User: The target is a Pseudomonas MGMT family protein: MTEHPTACDDPPHPSPAEIRRTALYLTLHQVPQGKVVSYGELAAMAGLGRAARWVGRLLSQLPHDTTLPWHRVLGAGGRISLPAGTASGDEQRARLRAEGVTVSNNRVDIRRHGWRPIEHSG
The starting binder is a nanobody: QVQLQESGGGLVQSGGSLRLSCAASRNISSLDAVGWYRQAPGNQRELVASITNYGTTLYVDSVKGRFTISRDIAENTVYLQMNSLNPEDTAVYYCKGERLYRGRIDTYWGKGTQVTVSS

Backbone model:
């Protein structure tokens, strides 16, 4: 039997689901304090297309004590998707306000607070 | 424990190019992402670009089209190619490694390398 070097393979290949989760969480971590993104924008930035349903599910899987800024993720037009009166919805609004983000009528002004990788004039 | 070391900074004239390197002390693939950040005097440190272990890249708009992040697994190094530099790019540039575990991120910072763009 011919001996070939059987070096250990690279770490096990992650499943497609693990790749999506990792990309999304690491992208979410980049969203700065005082800035917000939509579900679709976050998915696009993470290389996942506009899979907004996946974003919501992946955010719901975060542990209670996560340091990832899930509160900075909003629906289209700056809408807060979590219902008022729920613990998570109330916490999201509180965290945004603590960061200096104005929340009015269940919306955030995305022109003021949106995190968009747009080259500014200078 | 991963240690990161930046190199490649320096003084360059406006319109010029630099390539920054972020060398890892151990297998770079053990990090889920590596990013470049910069901090000008009096400002907060801000993201410039990042790349995941799976090749997904993210750029802030102010550098998109001018900067390219890439990874060389064999060399345990992440690069930032910076083209068309202008004085507003002047800053200390830091490499950040991230490891995602169970919804938490462990963060590793390099010491930084100065980039100065003269007019």
């Amino acid at each position: 039997m011919t001996e070939h070097p059987t070096a250990c393979d690279d770490p096990p290949h992650p499943s497609p689901a693990e790749i999506r989760r990792t990309a999304l969480y690491l992208t979410l971590h980049q969203v700065p304090q005082g800035k917000v993104v939509s579900y679709g924008e976050l998915a696009a930035m993470a290389g996942l297309g506009r899979a907004a349903r996946w974003v919501g599910r992946l955010l719901s899987q975060l542990p209670h004590d996560t340091t990832l800024p899930w509160h900075r993720v909003l629906g289209a037009g700056g809408r807060i998707s979590l219902p008022a009166g729920t613990a998570s919805g109330d916490e999201q609004r509180a965290r945004l306000r603590a960061e200096g983000v104005t929340v009015s009528n269940n919306r955030v002004d995305i022109r003021r607070h949106g995190w968009r990788p747009i080259e500014h004039s200078g | 424990q991963v240690q990161l070391q930046e190199s490649g900074g320096g003084l360059v004239q406006s319109g010029g190019s630099l390539r920054l390197s972020c060398a890892a002390s151990r297998n770079i693939s053990s990090l889920d992402a590596v990013g470049w950040y910069r901090q000008a005097p009096g400002n907060q440190r801000e993201l410039v670009a990042s790349i995941t272990n799976y090749g997904t890249t993210l750029y802030v708009d102010s550098v998109k089209g001018r900067f390219t992040i890439s990874r060389d697994i064999a060399e345990n190094t992440v690069y930032l190619q910076m083209n068309s530099l202008n004085p507003e790019d002047t800053a200390v540039y830091y490499c950040k490694g991230e490891r995602l575990y169970r919804g938490r991120i462990d963060t590793y910072w390099g010491k930084g390398t100065q980039v100065t763009v003269s007019s």
Where does it sit?

Expert: It lies against a helical face bearing target Thr22, Tyr25, Leu26, His29 and Gln30, and reaches target loops around Pro63 and Ile118. Structures and outcomes alike are computed, not measured experimentally. Numbering runs sequentially along each chain, without an antibody scheme.

User: What happens on changing binder glycine 103 to aspartate?

Expert: This CDR3 glycine hydrogen-bonds to target Thr66 through its backbone. Predicted affinity increases, and the variant becomes the working design. Asp103 hydrogen-bonds to target Thr66 and rests against it and Pro63, so a short polar side chain probably fills space that glycine leaves empty.

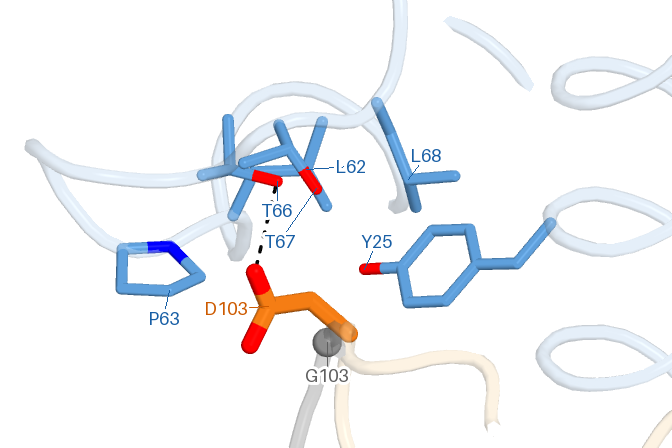
Glycine 103 to aspartate near target Pro63 and Thr66, with the old residue gray, the new one orange and the target blue. Throughout, dashed lines are the polar contacts of just the one model drawn; the description keeps to bonds found in a majority of the models.

User: And isoleucine 105 to tyrosine?

Expert: Ile105, in CDR3, lies against target Leu26 and His29. The modelled interface deteriorates sharply, so isoleucine stays. No reliable placement emerges, perhaps because the ring is too bulky here.

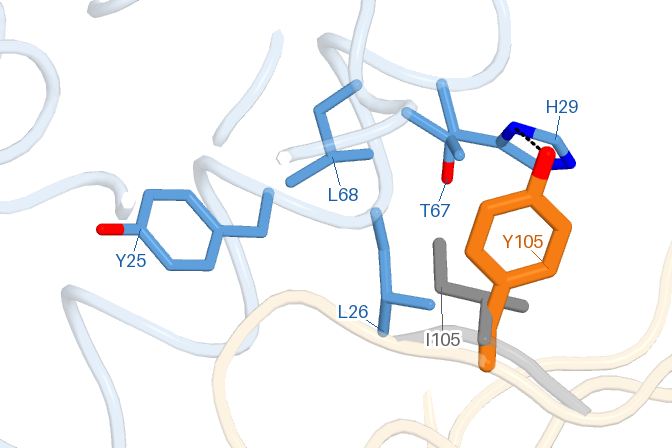
Isoleucine 105 to tyrosine, beside target Leu26 and His29.

User: What about alanine 33 to proline with tyrosine 54 to alanine?

Expert: Ala33 in CDR1 grazes target Leu26, while Tyr54 in CDR2 covers target Ile19 and Thr22. Predicted affinity decreases greatly, and both replacements are dropped. The binder's position becomes uncertain. Proline may distort CDR1, or losing the ring may uncover the helix.

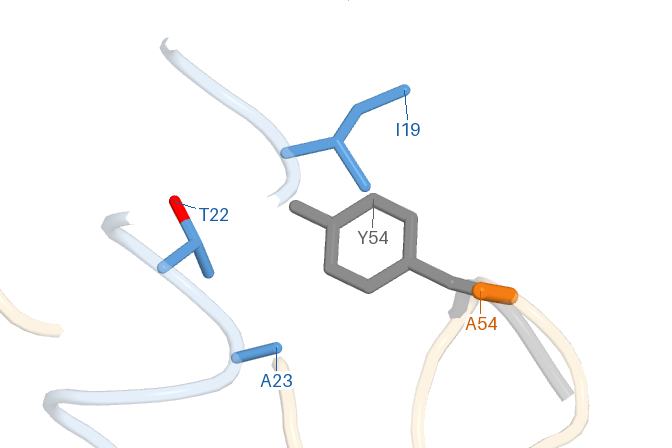
Tyrosine 54 to alanine, overlaid on the earlier design's pose near target Ile19 and Thr22.

User: How about threonine 57 to valine and aspartate 103 to glutamate?

Expert: Thr57 in CDR2 brushes target His120, and Asp103 meets target Pro63 and Thr66. The modelled interface deteriorates, so the working design stands. Val57 gains a backbone hydrogen bond with target His120, but Glu103 reaches toward target Tyr25 and Leu62 and loses Thr66. Its extra length may be the cost.

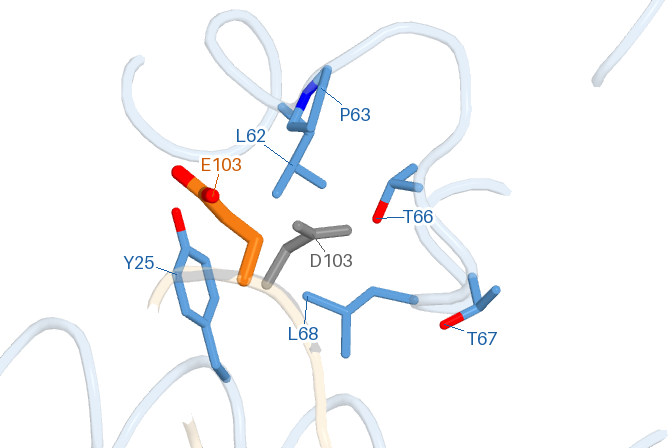
Aspartate 103 to glutamate, among target Tyr25, Leu62, Pro63 and Thr66.

User: Threonine 57 to tyrosine, with tyrosine 59 to tryptophan?

Expert: Thr57 skims target His120, and Tyr59, also in CDR2, pairs backbones with target Ile118. Predicted affinity is essentially unchanged, and neither is kept. Both rings meet target His120, Tyr57 bonds to its backbone, and the Ile118 pairing persists. Extra bulk along this target tail seems to add little.

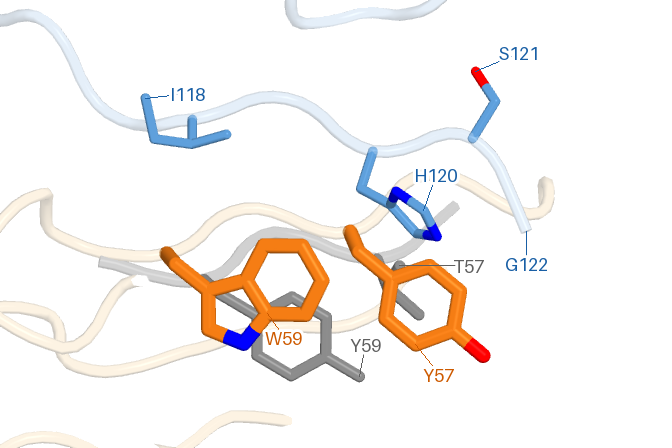
Threonine 57 to tyrosine and tyrosine 59 to tryptophan, near target Ile118 and His120.

User: What comes of alanine 33 to glutamate plus tyrosine 59 to valine?

Expert: Ala33 lightly touches target Leu26, and Tyr59 has its backbone bond to target Ile118. Predicted affinity decreases, and the pair is set aside. Glu33 hydrogen-bonds to target Gln30, but Val59 loses the backbone bond as neighboring contacts rearrange. That loss, or burying a charge, could be responsible.

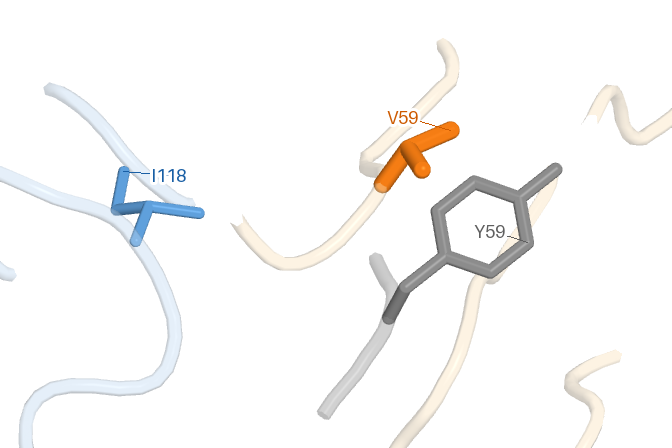
Tyrosine 59 to valine, beside target Ile118.

User: And isoleucine 105 to serine?

Expert: The isoleucine leans on target Leu26 and His29. With serine, the modelled interface deteriorates severely, and the variant is discarded. It has no dependable pose. Serine may be too short to reach the helix, where tyrosine may be too large.

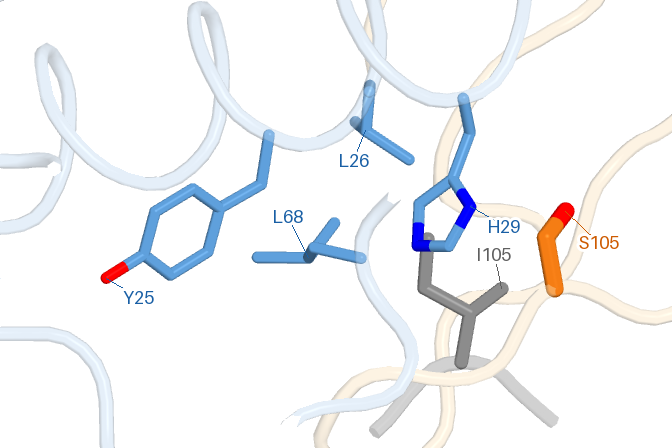
Isoleucine 105 to serine, near target Leu26 and His29.

User: What about aspartate 32 to tyrosine and leucine 58 to isoleucine?

Expert: Asp32 in CDR1 touches target Thr22, and Leu58 in CDR2 nestles against target Met45 and Pro117. Predicted affinity decreases steeply, so neither carries forward. Without a trustworthy pose, contacts cannot show which replacement matters.

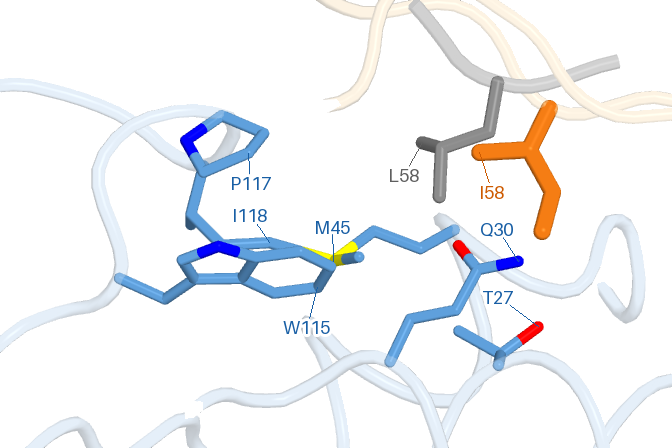
Leucine 58 to isoleucine, near target Met45 and Pro117.

User: Aspartate 32 to leucine, together with tyrosine 59 to isoleucine?

Expert: The originals contact target Thr22 and the Ile118 backbone, respectively. The modelled interface deteriorates greatly, and both originals stay. The binder finds no convincing placement. Losing aspartate's polarity could matter, as could branching close to the backbone at binder position 59.

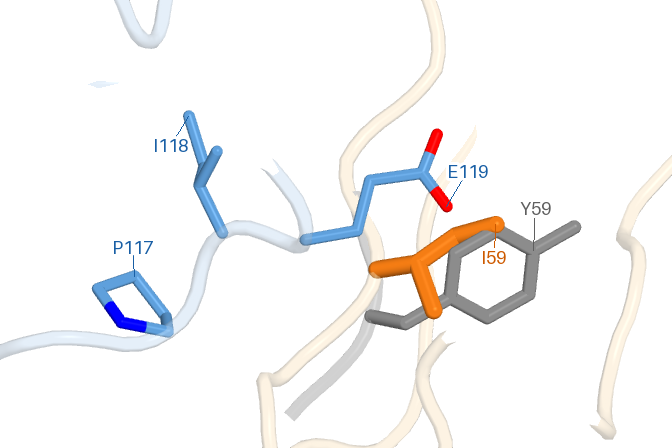
Tyrosine 59 to isoleucine, alongside target Pro117, Ile118 and Glu119.

User: How does leucine 58 to isoleucine fare with arginine 104 to threonine?

Expert: Leu58 meets target Met45 and Pro117, while Arg104 in CDR3 has no lasting partner. Predicted affinity decreases, leaving the working design as it is. Ile58 keeps target Pro117 but loses Met45, and Thr104 makes no stable contact. Leucine's shape may fit better, though its effect is not isolated.

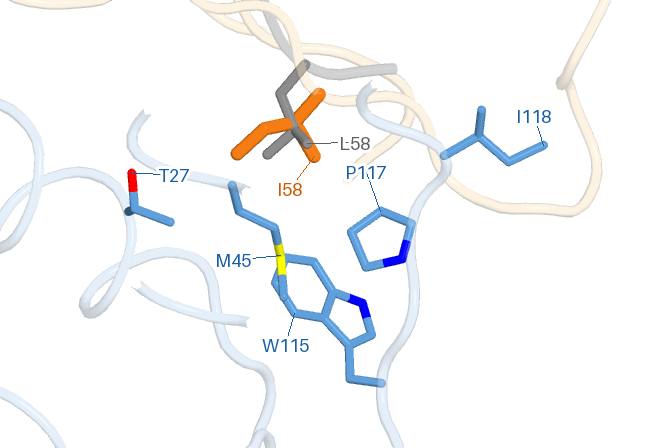
Leucine 58 to isoleucine, with target Met45, Trp115 and Pro117.

User: And aspartate 32 to glycine with leucine 100 to isoleucine?

Expert: Both touch target Thr22, and Leu100, in CDR3, also meets target Tyr25. The modelled interface deteriorates, so neither is adopted. Ile100 keeps its partners and adds target Leu26, whereas Gly32 loses Thr22 and only grazes Leu26. Glycine may loosen CDR1, but either replacement could contribute.

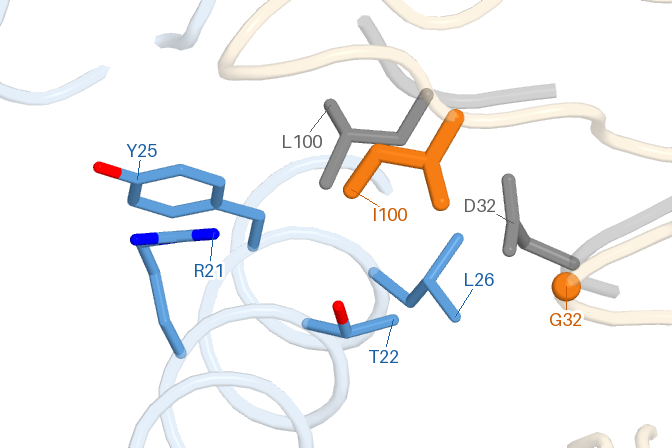
Leucine 100 to isoleucine and aspartate 32 to glycine, near target Thr22, Tyr25 and Leu26.

User: What of tyrosine 59 to histidine and glutamate 98 to methionine?

Expert: Tyr59 pairs backbones with target Ile118. Glu98, in CDR3, touches target Leu26 and hydrogen-bonds to His29. Predicted affinity increases, and both replacements join the working design. His59 keeps the pairing and adds contact with target His120. Met98 lies against target His29, which now hydrogen-bonds to binder Lys96. Removing the acid may free that lysine, although credit cannot be divided between the replacements.

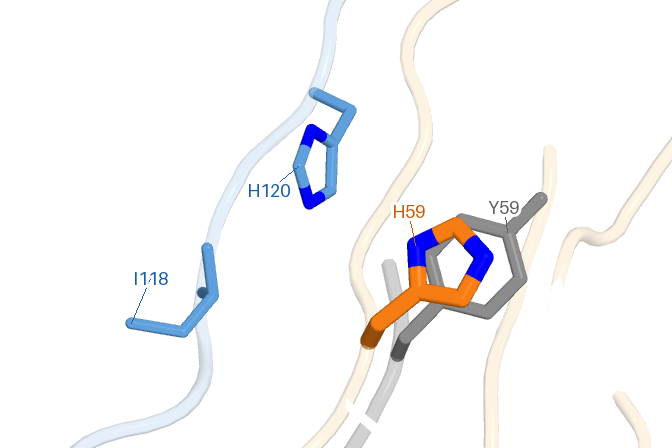
Tyrosine 59 to histidine, beside target Ile118 and His120.

User: Tyrosine 54 to phenylalanine, plus arginine 104 to valine?

Expert: Tyr54 now covers target Pro14, Ile19 and Thr22, and Arg104 touches target Met1. Predicted affinity holds about level, and the variant is not retained. Phe54 keeps only target Ile19, and Val104 has no persistent partner. This suggests that neither the hydroxyl nor the arginine is essential in this pose.

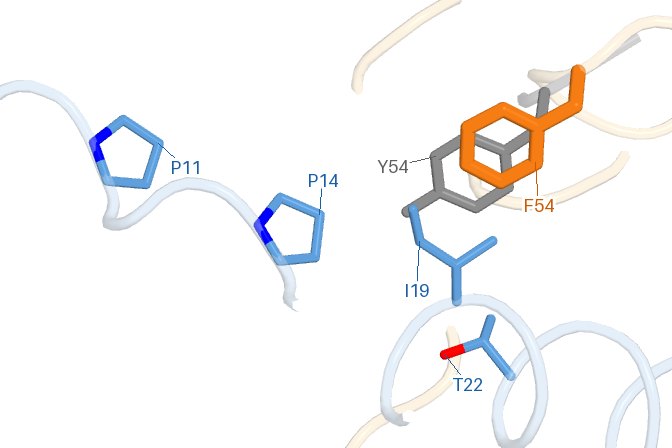
Tyrosine 54 to phenylalanine, near target Pro14, Ile19 and Thr22.

User: What about tyrosine 101 to proline with arginine 104 to glycine?

Expert: Tyr101, in CDR3, rests on target His4 and Pro5, and Arg104 on target Met1. The modelled interface deteriorates sharply, and both replacements are rejected. Pro101 just brushes target Arg21, and Gly104 has no stable contact. The binder shifts, losing hydrogen bonds to target Ile118 and His120 while gaining one to Pro117. Proline restricts a backbone and glycine loosens it, so together they may reshape CDR3.

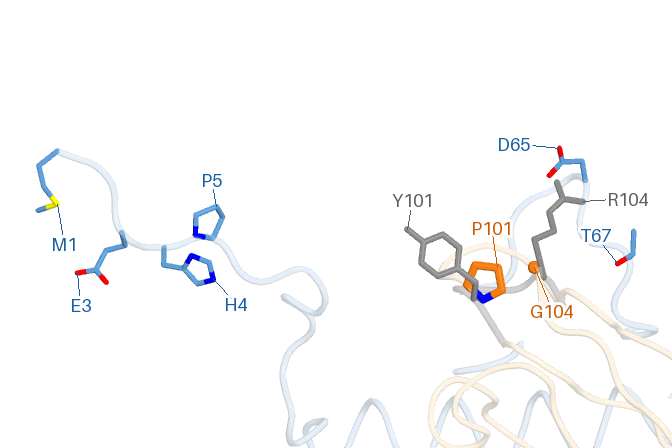
Tyrosine 101 to proline and arginine 104 to glycine, near target Met1, His4 and Pro5.

User: And asparagine 27 to aspartate with isoleucine 105 to asparagine?

Expert: Asn27, in CDR1, has no consistent contact, while Ile105 touches target Leu26, His29 and Leu68. The modelled interface improves, and both enter the working design. Asp27 still has no steady partner, but Asn105 rests on target His29 and hydrogen-bonds to it. The pose moves: binder Thr52 takes over from Asp32 at target Thr22, and Tyr54 bonds to target Glu18, while bonds to the target backbone at Ile118 and His120 are lost. Unlike serine or tyrosine, asparagine is near isoleucine's size, which may explain its fit, though Asp27 could also contribute.

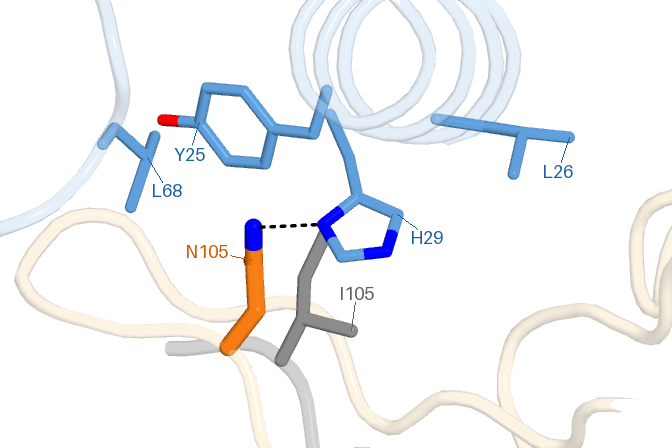
Isoleucine 105 to asparagine, beside target Leu26, His29 and Leu68.

User: Which design comes out best overall?

Expert: The one combining Asp27, His59, Met98, Asp103 and Asn105. Its interface is confidently modelled, and predicted affinity increases greatly over the start.

Its sequence is: QVQLQESGGGLVQSGGSLRLSCAASRDISSLDAVGWYRQAPGNQRELVASITNYGTTLHVDSVKGRFTISRDIAENTVYLQMNSLNPEDTAVYYCKGMRLYRDRNDTYWGKGTQVTVSS

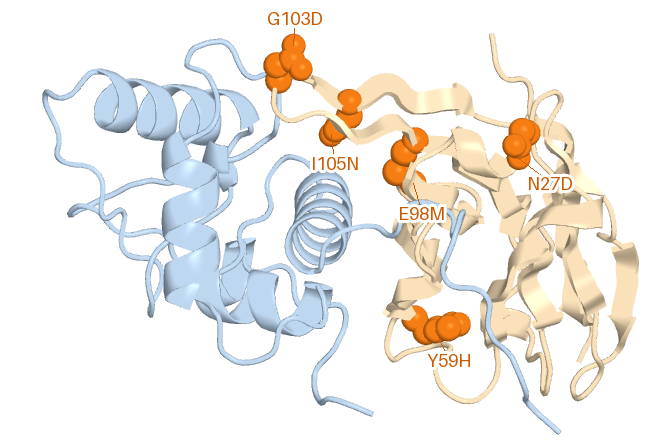
The whole final complex, with the target pale blue, the binder pale orange and side chains differing from the start as orange spheres.

User: What does this target want from a binder?

Expert: The predictions favor nonpolar cover on the helix, edged with hydrogen bonds. Binder Ala33, Met98 and Leu100 surround target Leu26, and an aromatic ring at binder position 54 covers target Ile19. Binder Lys96 and Asn105 bond to target His29, and binder Ser50 to target Gln30.

At the loops, they favor a short polar residue at binder position 103, which with Arg102 engages the target stretch from Gln61 to Thr67. Binder Leu58 supplies nonpolar contact with target Met45, while framework Val60 and Asp61 hold the target tail around Pro117.

They disfavor very large or very small side chains at binder position 105. Less certainly, since these replacements come in pairs, they discourage replacing binder Asp32 or Leu58, removing the ring at 54, lengthening Asp103, putting valine or isoleucine at 59, and introducing proline or glycine into the binding loops.